# Fitting an antibody to the strands and loops of a PKD domain

A surface that mixes oily and charged groups poses a chemical problem: a binder must cover the nonpolar parts without stranding polar groups away from water. The target here, a PKD domain-containing protein from Microbacteriaceae, offers such a surface, with leucines, valines and prolines lying near arginines and an aspartate. The binder is an antibody Fv. All structures and binding effects described here come from computer prediction, and none from experiment.

Target sequence: MTVVTLADIARFRPAPGIQRMEPDGWVVVGLPANIYSIVDTQIVAGELLGQSADVRFTPVAWQWNYGDGTAATLPTRGGTWAALGLREFDATPTSHSYQRAGSYTIRLSIVYRAEYRIAQGPFTPIAGTITLPANELHIIASGAKTVLVDRDCTVAPRGPGC

Starting heavy and light chains: VH: QVQLKESGPGLVQPSQTLSLTCTVSGFRLPLYAINWVRQATGRGLEWMGGVQIDGEINYNSALKSRLTITRDTSKSQVFLKMHSLQSEDTATYYCARDGQERGDWIFGMDAWGQGTTVTVSS VL: DIQMTQSPASLSASLGETVTIECRASEDIFNFLAWYQQKPGKSPQLLIYNANTLHTGVPSRFSGSGSGTQYSLKINSLQSEDVASYFCQHISVDTSTFGGGTKLELK

In silico complex, binder last:
Amino acid sequence: MTVVTLADIARFRPAPGIQRMEPDGWVVVGLPANIYSIVDTQIVAGELLGQSADVRFTPVAWQWNYGDGTAATLPTRGGTWAALGLREFDATPTSHSYQRAGSYTIRLSIVYRAEYRIAQGPFTPIAGTITLPANELHIIASGAKTVLVDRDCTVAPRGPGC
Amino acid sequence: QVQLKESGPGLVQPSQTLSLTCTVSGFRLPLYAINWVRQATGRGLEWMGGVQIDGEINYNSALKSRLTITRDTSKSQVFLKMHSLQSEDTATYYCARDGQERGDWIFGMDAWGQGTTVTVSS
Amino acid sequence: DIQMTQSPASLSASLGETVTIECRASEDIFNFLAWYQQKPGKSPQLLIYNANTLHTGVPSRFSGSGSGTQYSLKINSLQSEDVASYFCQHISVDTSTFGGGTKLELK
Repeated sequence: MTVVTLADIARFRPAPGIQRMEPDGWVVVGLPANIYSIVDTQIVAGELLGQSADVRFTPVAWQWNYGDGTAATLPTRGGTWAALGLREFDATPTSHSYQRAGSYTIRLSIVYRAEYRIAQGPFTPIAGTITLPANELHIIASGAKTVLVDRDCTVAPRGPGC
Repeated sequence: QVQLKESGPGLVQPSQTLSLTCTVSGFRLPLYAINWVRQATGRGLEWMGGVQIDGEINYNSALKSRLTITRDTSKSQVFLKMHSLQSEDTATYYCARDGQERGDWIFGMDAWGQGTTVTVSS
Repeated sequence: DIQMTQSPASLSASLGETVTIECRASEDIFNFLAWYQQKPGKSPQLLIYNANTLHTGVPSRFSGSGSGTQYSLKINSLQSEDVASYFCQHISVDTSTFGGGTKLELK
């Protein structure tokens, strides 16, 4: 009879999603940078309508803004090159290539569907979605020639050219 | 050149297990997800399941209880095994990859095998 | 699971006409939708991905549009080689669902 809405579950919150990238903090212009997220389906316990309840948050879309005037909505969280069985600078489902050197801020929002259950009953879908931000990434994109001359790997072991 | 090719038996009996192989060439298998799709004669397409680039296997929920998909990247092959065949499983079986375009990943099956017809008949 | 409802199931049209095929999802699919053409006796071929992006080599008379739960494939100036079955597909990393298909024939 009563329809549970997204407003009704406003006190339930999943842990924030995290975006990361390879290489860490830098890109070679024209090559894929692997930008991915760490996020899973989560069940958050609480109280709803005066009863013990769980809300299940399922990520269903990833909204990246790459800071270069481009954006994408993607159906996957991605993963590291290693976890995907790929080589460095291979394209991934979530990779991005920058065409100009510069500094960029990468923003990610993750879209969730929600379901609820009362006590240990079955989960019921809640209409609509919730969009929540992840952390920002601040990156430097450089040409390949610049990367080759910046080789102090003992000081910055994850820097360009390392 | 990109190719996918399905192989396996064309005729099987009810209650038996179907084994199909998708052999790929012209691309590296870990770079692409591979899907199995079937089509009964004069009918629509049905996604059966697939293997992601990280090796994760996903199945159509209606088929999951009798379906196994595996990948061998060293052989450039993906396998489909389906148990407890019924006459409704008579179809053409395709494998297809999720594509890339100009170095960016796309979410669409841009290359398909020719298909292999499997008839389930006593 | 997401349900994809495709309409019409069959369609007859004359050369040069504009036709539209509809696809409805049971819930928002965030433009994670592809369109395929399948000519008789052949494998499907990708026409459009991301709801509205034309695949390389596909004629510009094909276009896709829509958002949320409602999506369309449009064929301008129908050609004889466009006689085929057309399918929409929702694609995600862990599931995929095809629409029931639309058989396009010439009058």

Numbering is sequential along each chain. Antibody residues are labelled heavy or light, and all others belong to the target. Each mutant is built on and compared with the baseline, the best design so far.

## Light CDRs and the heavy loops beside them

Light F32R is expected to reduce affinity sharply. The original phenylalanine, in CDR-L1, rests on A61, T73, L74 and P75, a largely nonpolar patch of strand and adjoining loop. The mutant has no reliable modelled pose, so its contacts cannot be read, but a charge plausibly suits this patch poorly.

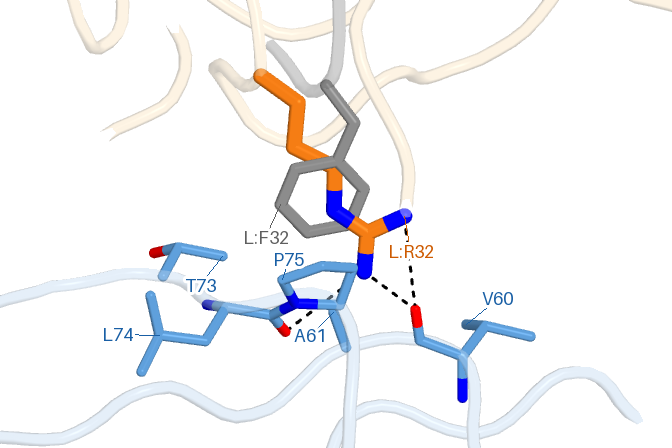
Light F32R beside target A61, T73, L74 and P75, with the old side chain gray, the new one orange and target residues blue. The close-ups each come from a single predicted structure, whose polar contacts are dashed; only those that persist from model to model count as bonds in the text.

Heavy L31I with heavy G103R leaves predicted affinity about level. In CDR-H1, the isoleucine keeps the leucine's contact with L86 but loses that with D90. In CDR-H3, the glycine only grazes A91, whereas the arginine hydrogen-bonds to the backbone of target G30. The changes may offset each other or matter little, and neither is kept.

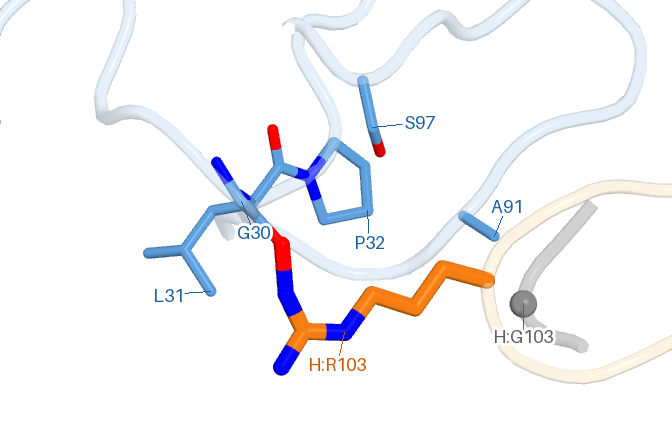
Heavy G103R with target G30, P32, A91 and S97.

Combining light F32D and light S92I makes predicted binding weaker. The aspartate retains only P75 from the ring's patch, while the CDR-L3 isoleucine settles against P75, which the serine hardly reaches. Heavy R28 also loses its salt bridge to D90, heavy L31 leaves L86, and heavy I53 leaves P93. Lost nonpolar cover is a likely cause, although the paired substitutions cannot be separated.

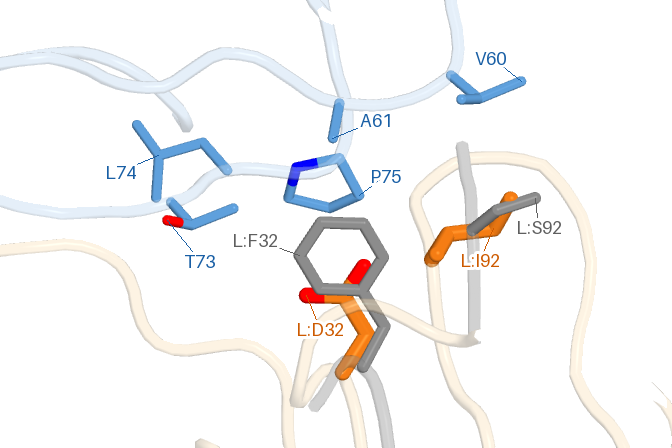
Light F32D and light S92I with target A61, T73, L74 and P75.

For heavy F107Y together with light F30K, predicted affinity is much lower. In the baseline, heavy F107 in CDR-H3 covers P75, T76 and P93, and light F30 in CDR-L1 covers the strand residues V60, A61 and V111. Both sites gain polarity, but no dependable pose emerges, and this mutant alone cannot show which is responsible.

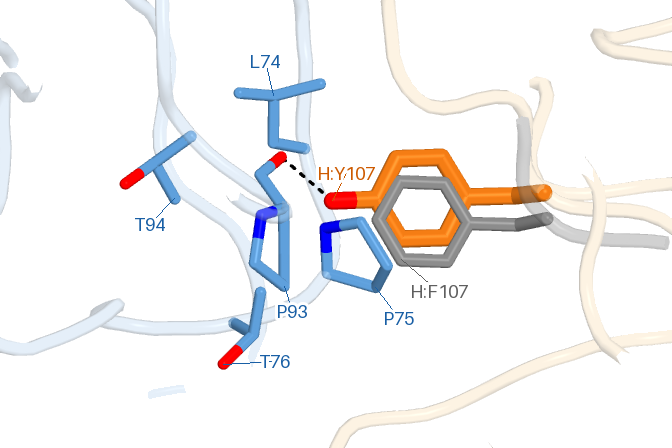
Heavy F107Y with target L74, P75, T76 and P93.

Light F32I has little effect on predicted binding. Isoleucine gives up A61 but still lies against T73, L74 and P75, and the heavy R28 salt bridge to D90 disappears. Nonpolar bulk therefore seems to matter more here than aromaticity. The baseline keeps its phenylalanine.

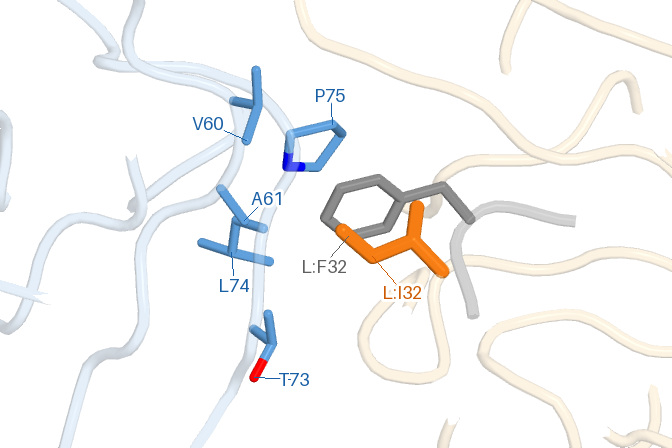
Light F32I with target A61, T73, L74 and P75.

With heavy F107S and light V93P, predicted affinity is again about unchanged. Serine makes no lasting contact where the ring covered P75, T76 and P93, and heavy W105 loses T92. The CDR-L3 proline, however, lies against P75 and T76, where valine only brushed P75. It may compensate for the missing ring, but the pair is not carried forward.

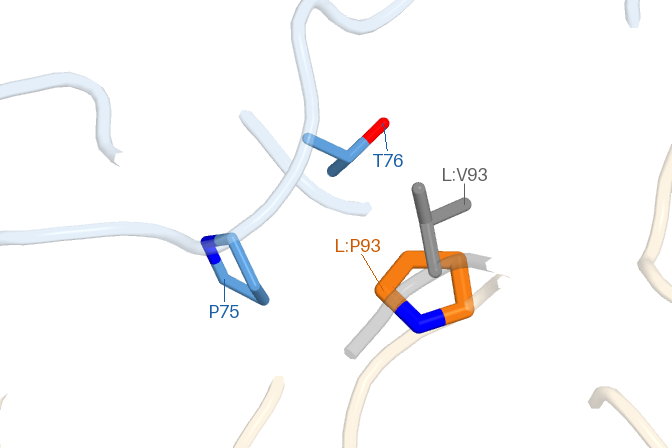
Light V93P with target P75 and T76.

## Heavy CDR-H1 and CDR-H3

Heavy L31F is expected to leave affinity much as it is. Like isoleucine, phenylalanine touches L86 and loses D90, so extra hydrophobic bulk appears to add nothing here.

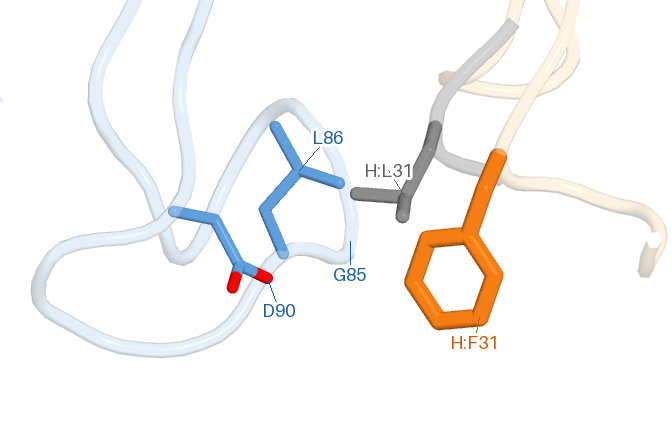
Heavy L31F with target G85, L86 and D90.

Predicted binding is also similar with heavy F107Y alone. Tyrosine lies on L74 and P75 and hydrogen-bonds to the P93 backbone, replacing phenylalanine's packing on T76 and P93. It is not kept, but its tolerance points to light F30K as the likely problem in the earlier pair, perhaps because lysine brings charge to the nonpolar V60, A61 and V111.

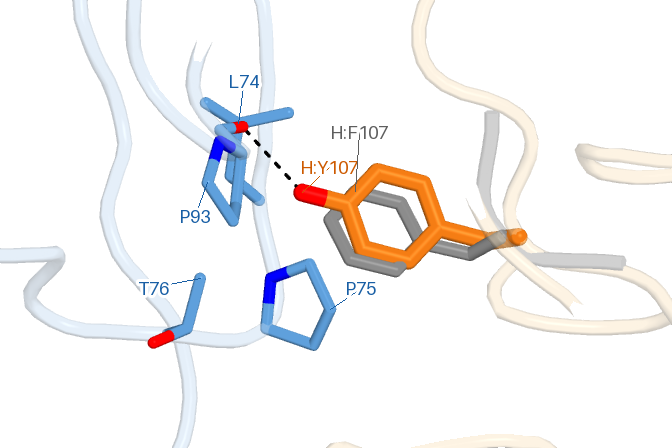
Heavy F107Y with target L74, P75, T76 and P93.

Heavy R28K scarcely changes predicted affinity. The CDR-H1 arginine forms a salt bridge with D90 but also sits near the like charge of R87, while lysine holds no steady contact. Attraction and repulsion may roughly cancel, leaving little to lose. Arginine stays.

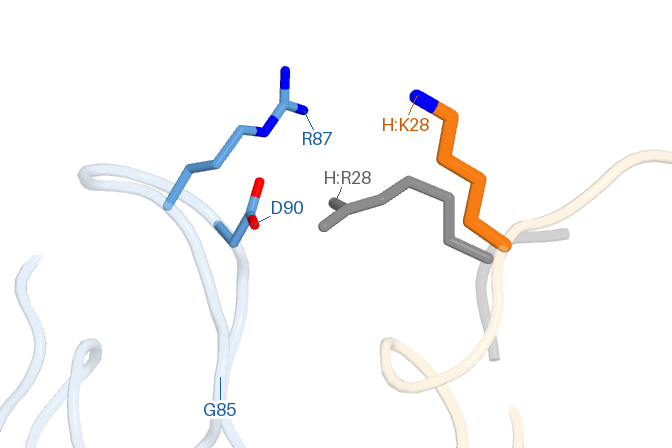
Heavy R28K with target G85, R87 and D90.

Heavy L31N is expected to enhance affinity. Asparagine preserves the contact with L86 and turns simple packing against D90 into a hydrogen bond, although the heavy R28 salt bridge drops out. An amide can donate to a carboxylate, which leucine, isoleucine and phenylalanine side chains cannot, and this probably explains the gain. The mutant becomes the baseline.

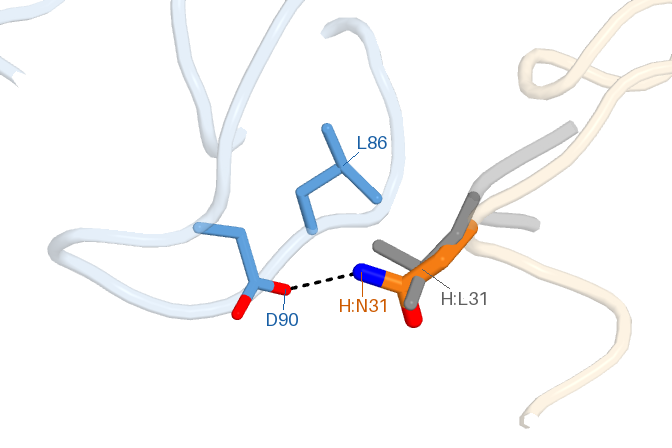
Heavy L31N with target L86 and D90.

## Around the target's P75 loop

With light V93E, predicted binding is stronger. In the current baseline, valine simply lies against P75 and T76. Glutamate packs along T76 and R77, hydrogen-bonds to T76 and the R77 backbone, and forms a salt bridge with R77, while its own backbone bonds to that of P75. The loop apparently rewards an acid that can reach both its hydrogen-bond donors and its positive charge. Light E93 joins heavy N31 in the baseline.

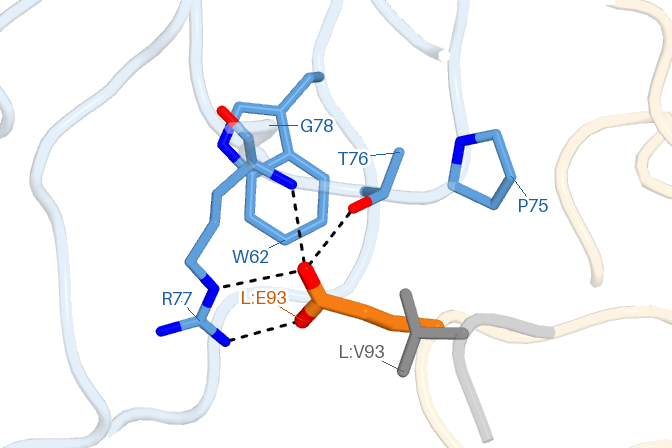
Light V93E with target P75, T76 and R77.

Predicted affinity is far lower for light F32Y. Tyrosine keeps T73, L74 and P75 and adds a hydrogen bond to the L74 backbone, but A61 is lost, as is the backbone bond between light E93 and P75. Isoleucine loses A61 harmlessly, so the hydroxyl may instead be disturbing the neighbouring fit. The contacts do not fully explain so large a drop.

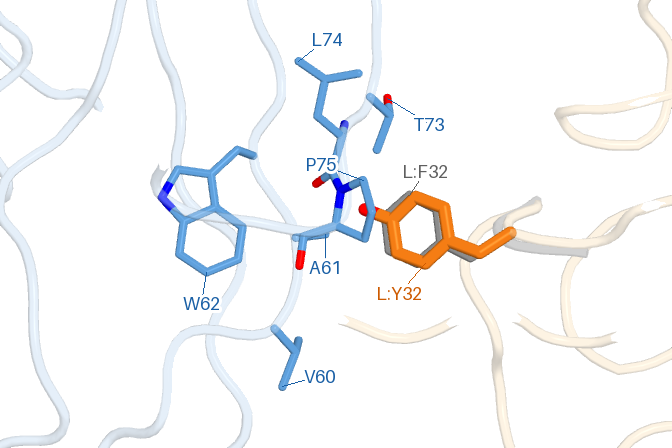
Light F32Y with target A61, T73, L74 and P75.

Heavy F107S, now on its own, is expected to reduce affinity. Serine only skims P75, leaving the ring's contacts with T76 and P93 unreplaced, and heavy N31 loses its bond to D90. This fits the idea that light P93 compensated earlier, though the baseline has also changed since then.

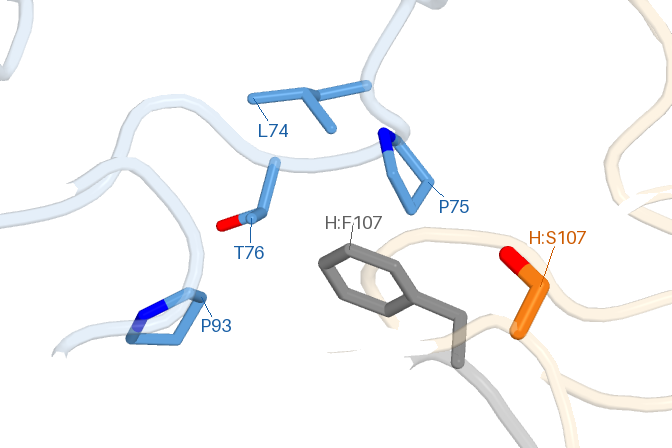
Heavy F107S with target L74, P75, T76 and P93.

Light E93H gives weaker predicted binding. Histidine retains only packing on T76, without the hydrogen bonds or the R77 salt bridge. Polarity alone seems insufficient, and glutamate, with its charge and reach, remains in place.

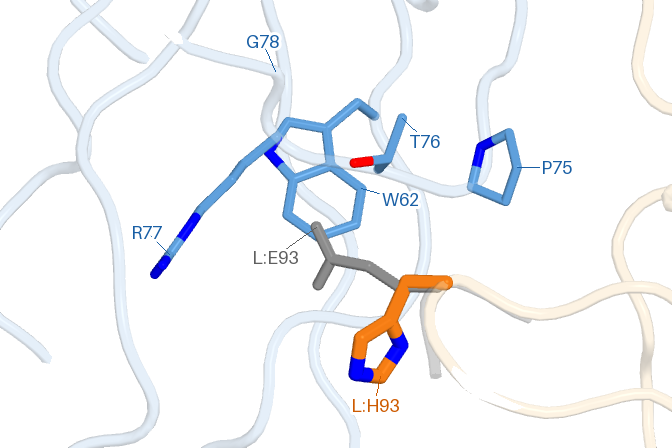
Light E93H with target P75, T76 and R77.

## Heavy CDR-H2 and CDR-H3

When heavy D54L is paired with heavy D104R, predicted affinity is higher. The CDR-H2 aspartate touches only the helical L84, while leucine extends to R77 and G78 too. Position 104 in heavy CDR-H3 stays peripheral, with aspartate grazing S97 and arginine grazing S95, H96 and S97. Heavy I53 shifts from L84 and L86 to T76, and heavy F107 gains L74. Replacing a charge beside L84 with a nonpolar group is a plausible benefit, but neither substitution is tested alone. Both enter the baseline.

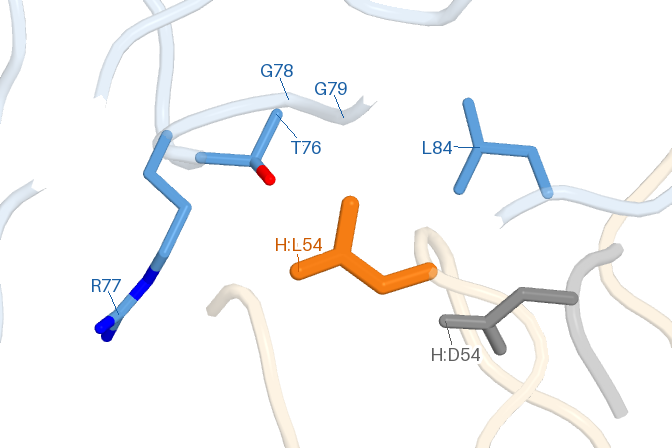
Heavy D54L with target R77, G78 and L84, the old binder laid onto the new pose.

## What the surface asks of a binder

The best design carries heavy L31N, D54L and D104R with light V93E. Its predicted binding is much stronger than that of the starting antibody, and its interface is modelled with confidence.

Final heavy and light chains: VH: QVQLKESGPGLVQPSQTLSLTCTVSGFRLPNYAINWVRQATGRGLEWMGGVQILGEINYNSALKSRLTITRDTSKSQVFLKMHSLQSEDTATYYCARDGQERGRWIFGMDAWGQGTTVTVSS VL: DIQMTQSPASLSASLGETVTIECRASEDIFNFLAWYQQKPGKSPQLLIYNANTLHTGVPSRFSGSGSGTQYSLKINSLQSEDVASYFCQHISEDTSTFGGGTKLELK

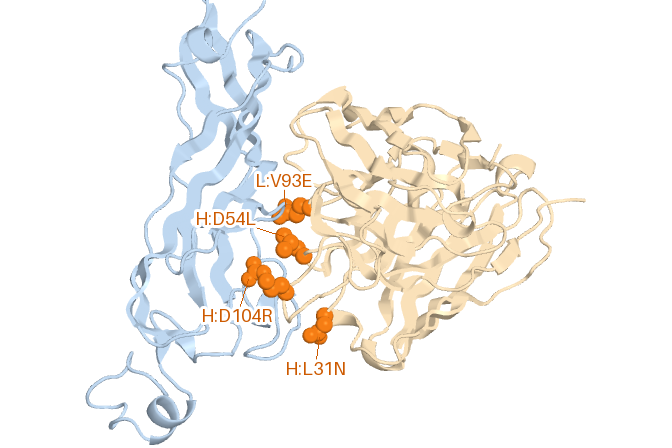
The final complex, with the target pale blue, the binder pale orange and side chains that differ from the start as orange spheres.

The predictions favor a nonpolar centre: light F30 on V60, A61 and V111, phenylalanine at light 32 on T73 to P75, and an aromatic ring at heavy 107 near P75 and P93. Isoleucine at light 32 and tyrosine at heavy 107 are tolerated on the starting design. Heavy I53 and W105, both unvaried, also cover P93, and heavy L54, favored in company with heavy R104, covers L84.

Around this centre, the predictions favor matched polar partners: glutamate at light 93 for T76 and R77, and asparagine at heavy 31 for D90. Light E27 pairs with R113, and heavy R28 again pairs with D90 in the final model, though that bridge appears dispensable. They disfavor a charge or hydroxyl at light 32, probably lysine at light 30, histidine in place of light E93, and shrinking heavy 107 to serine without compensation.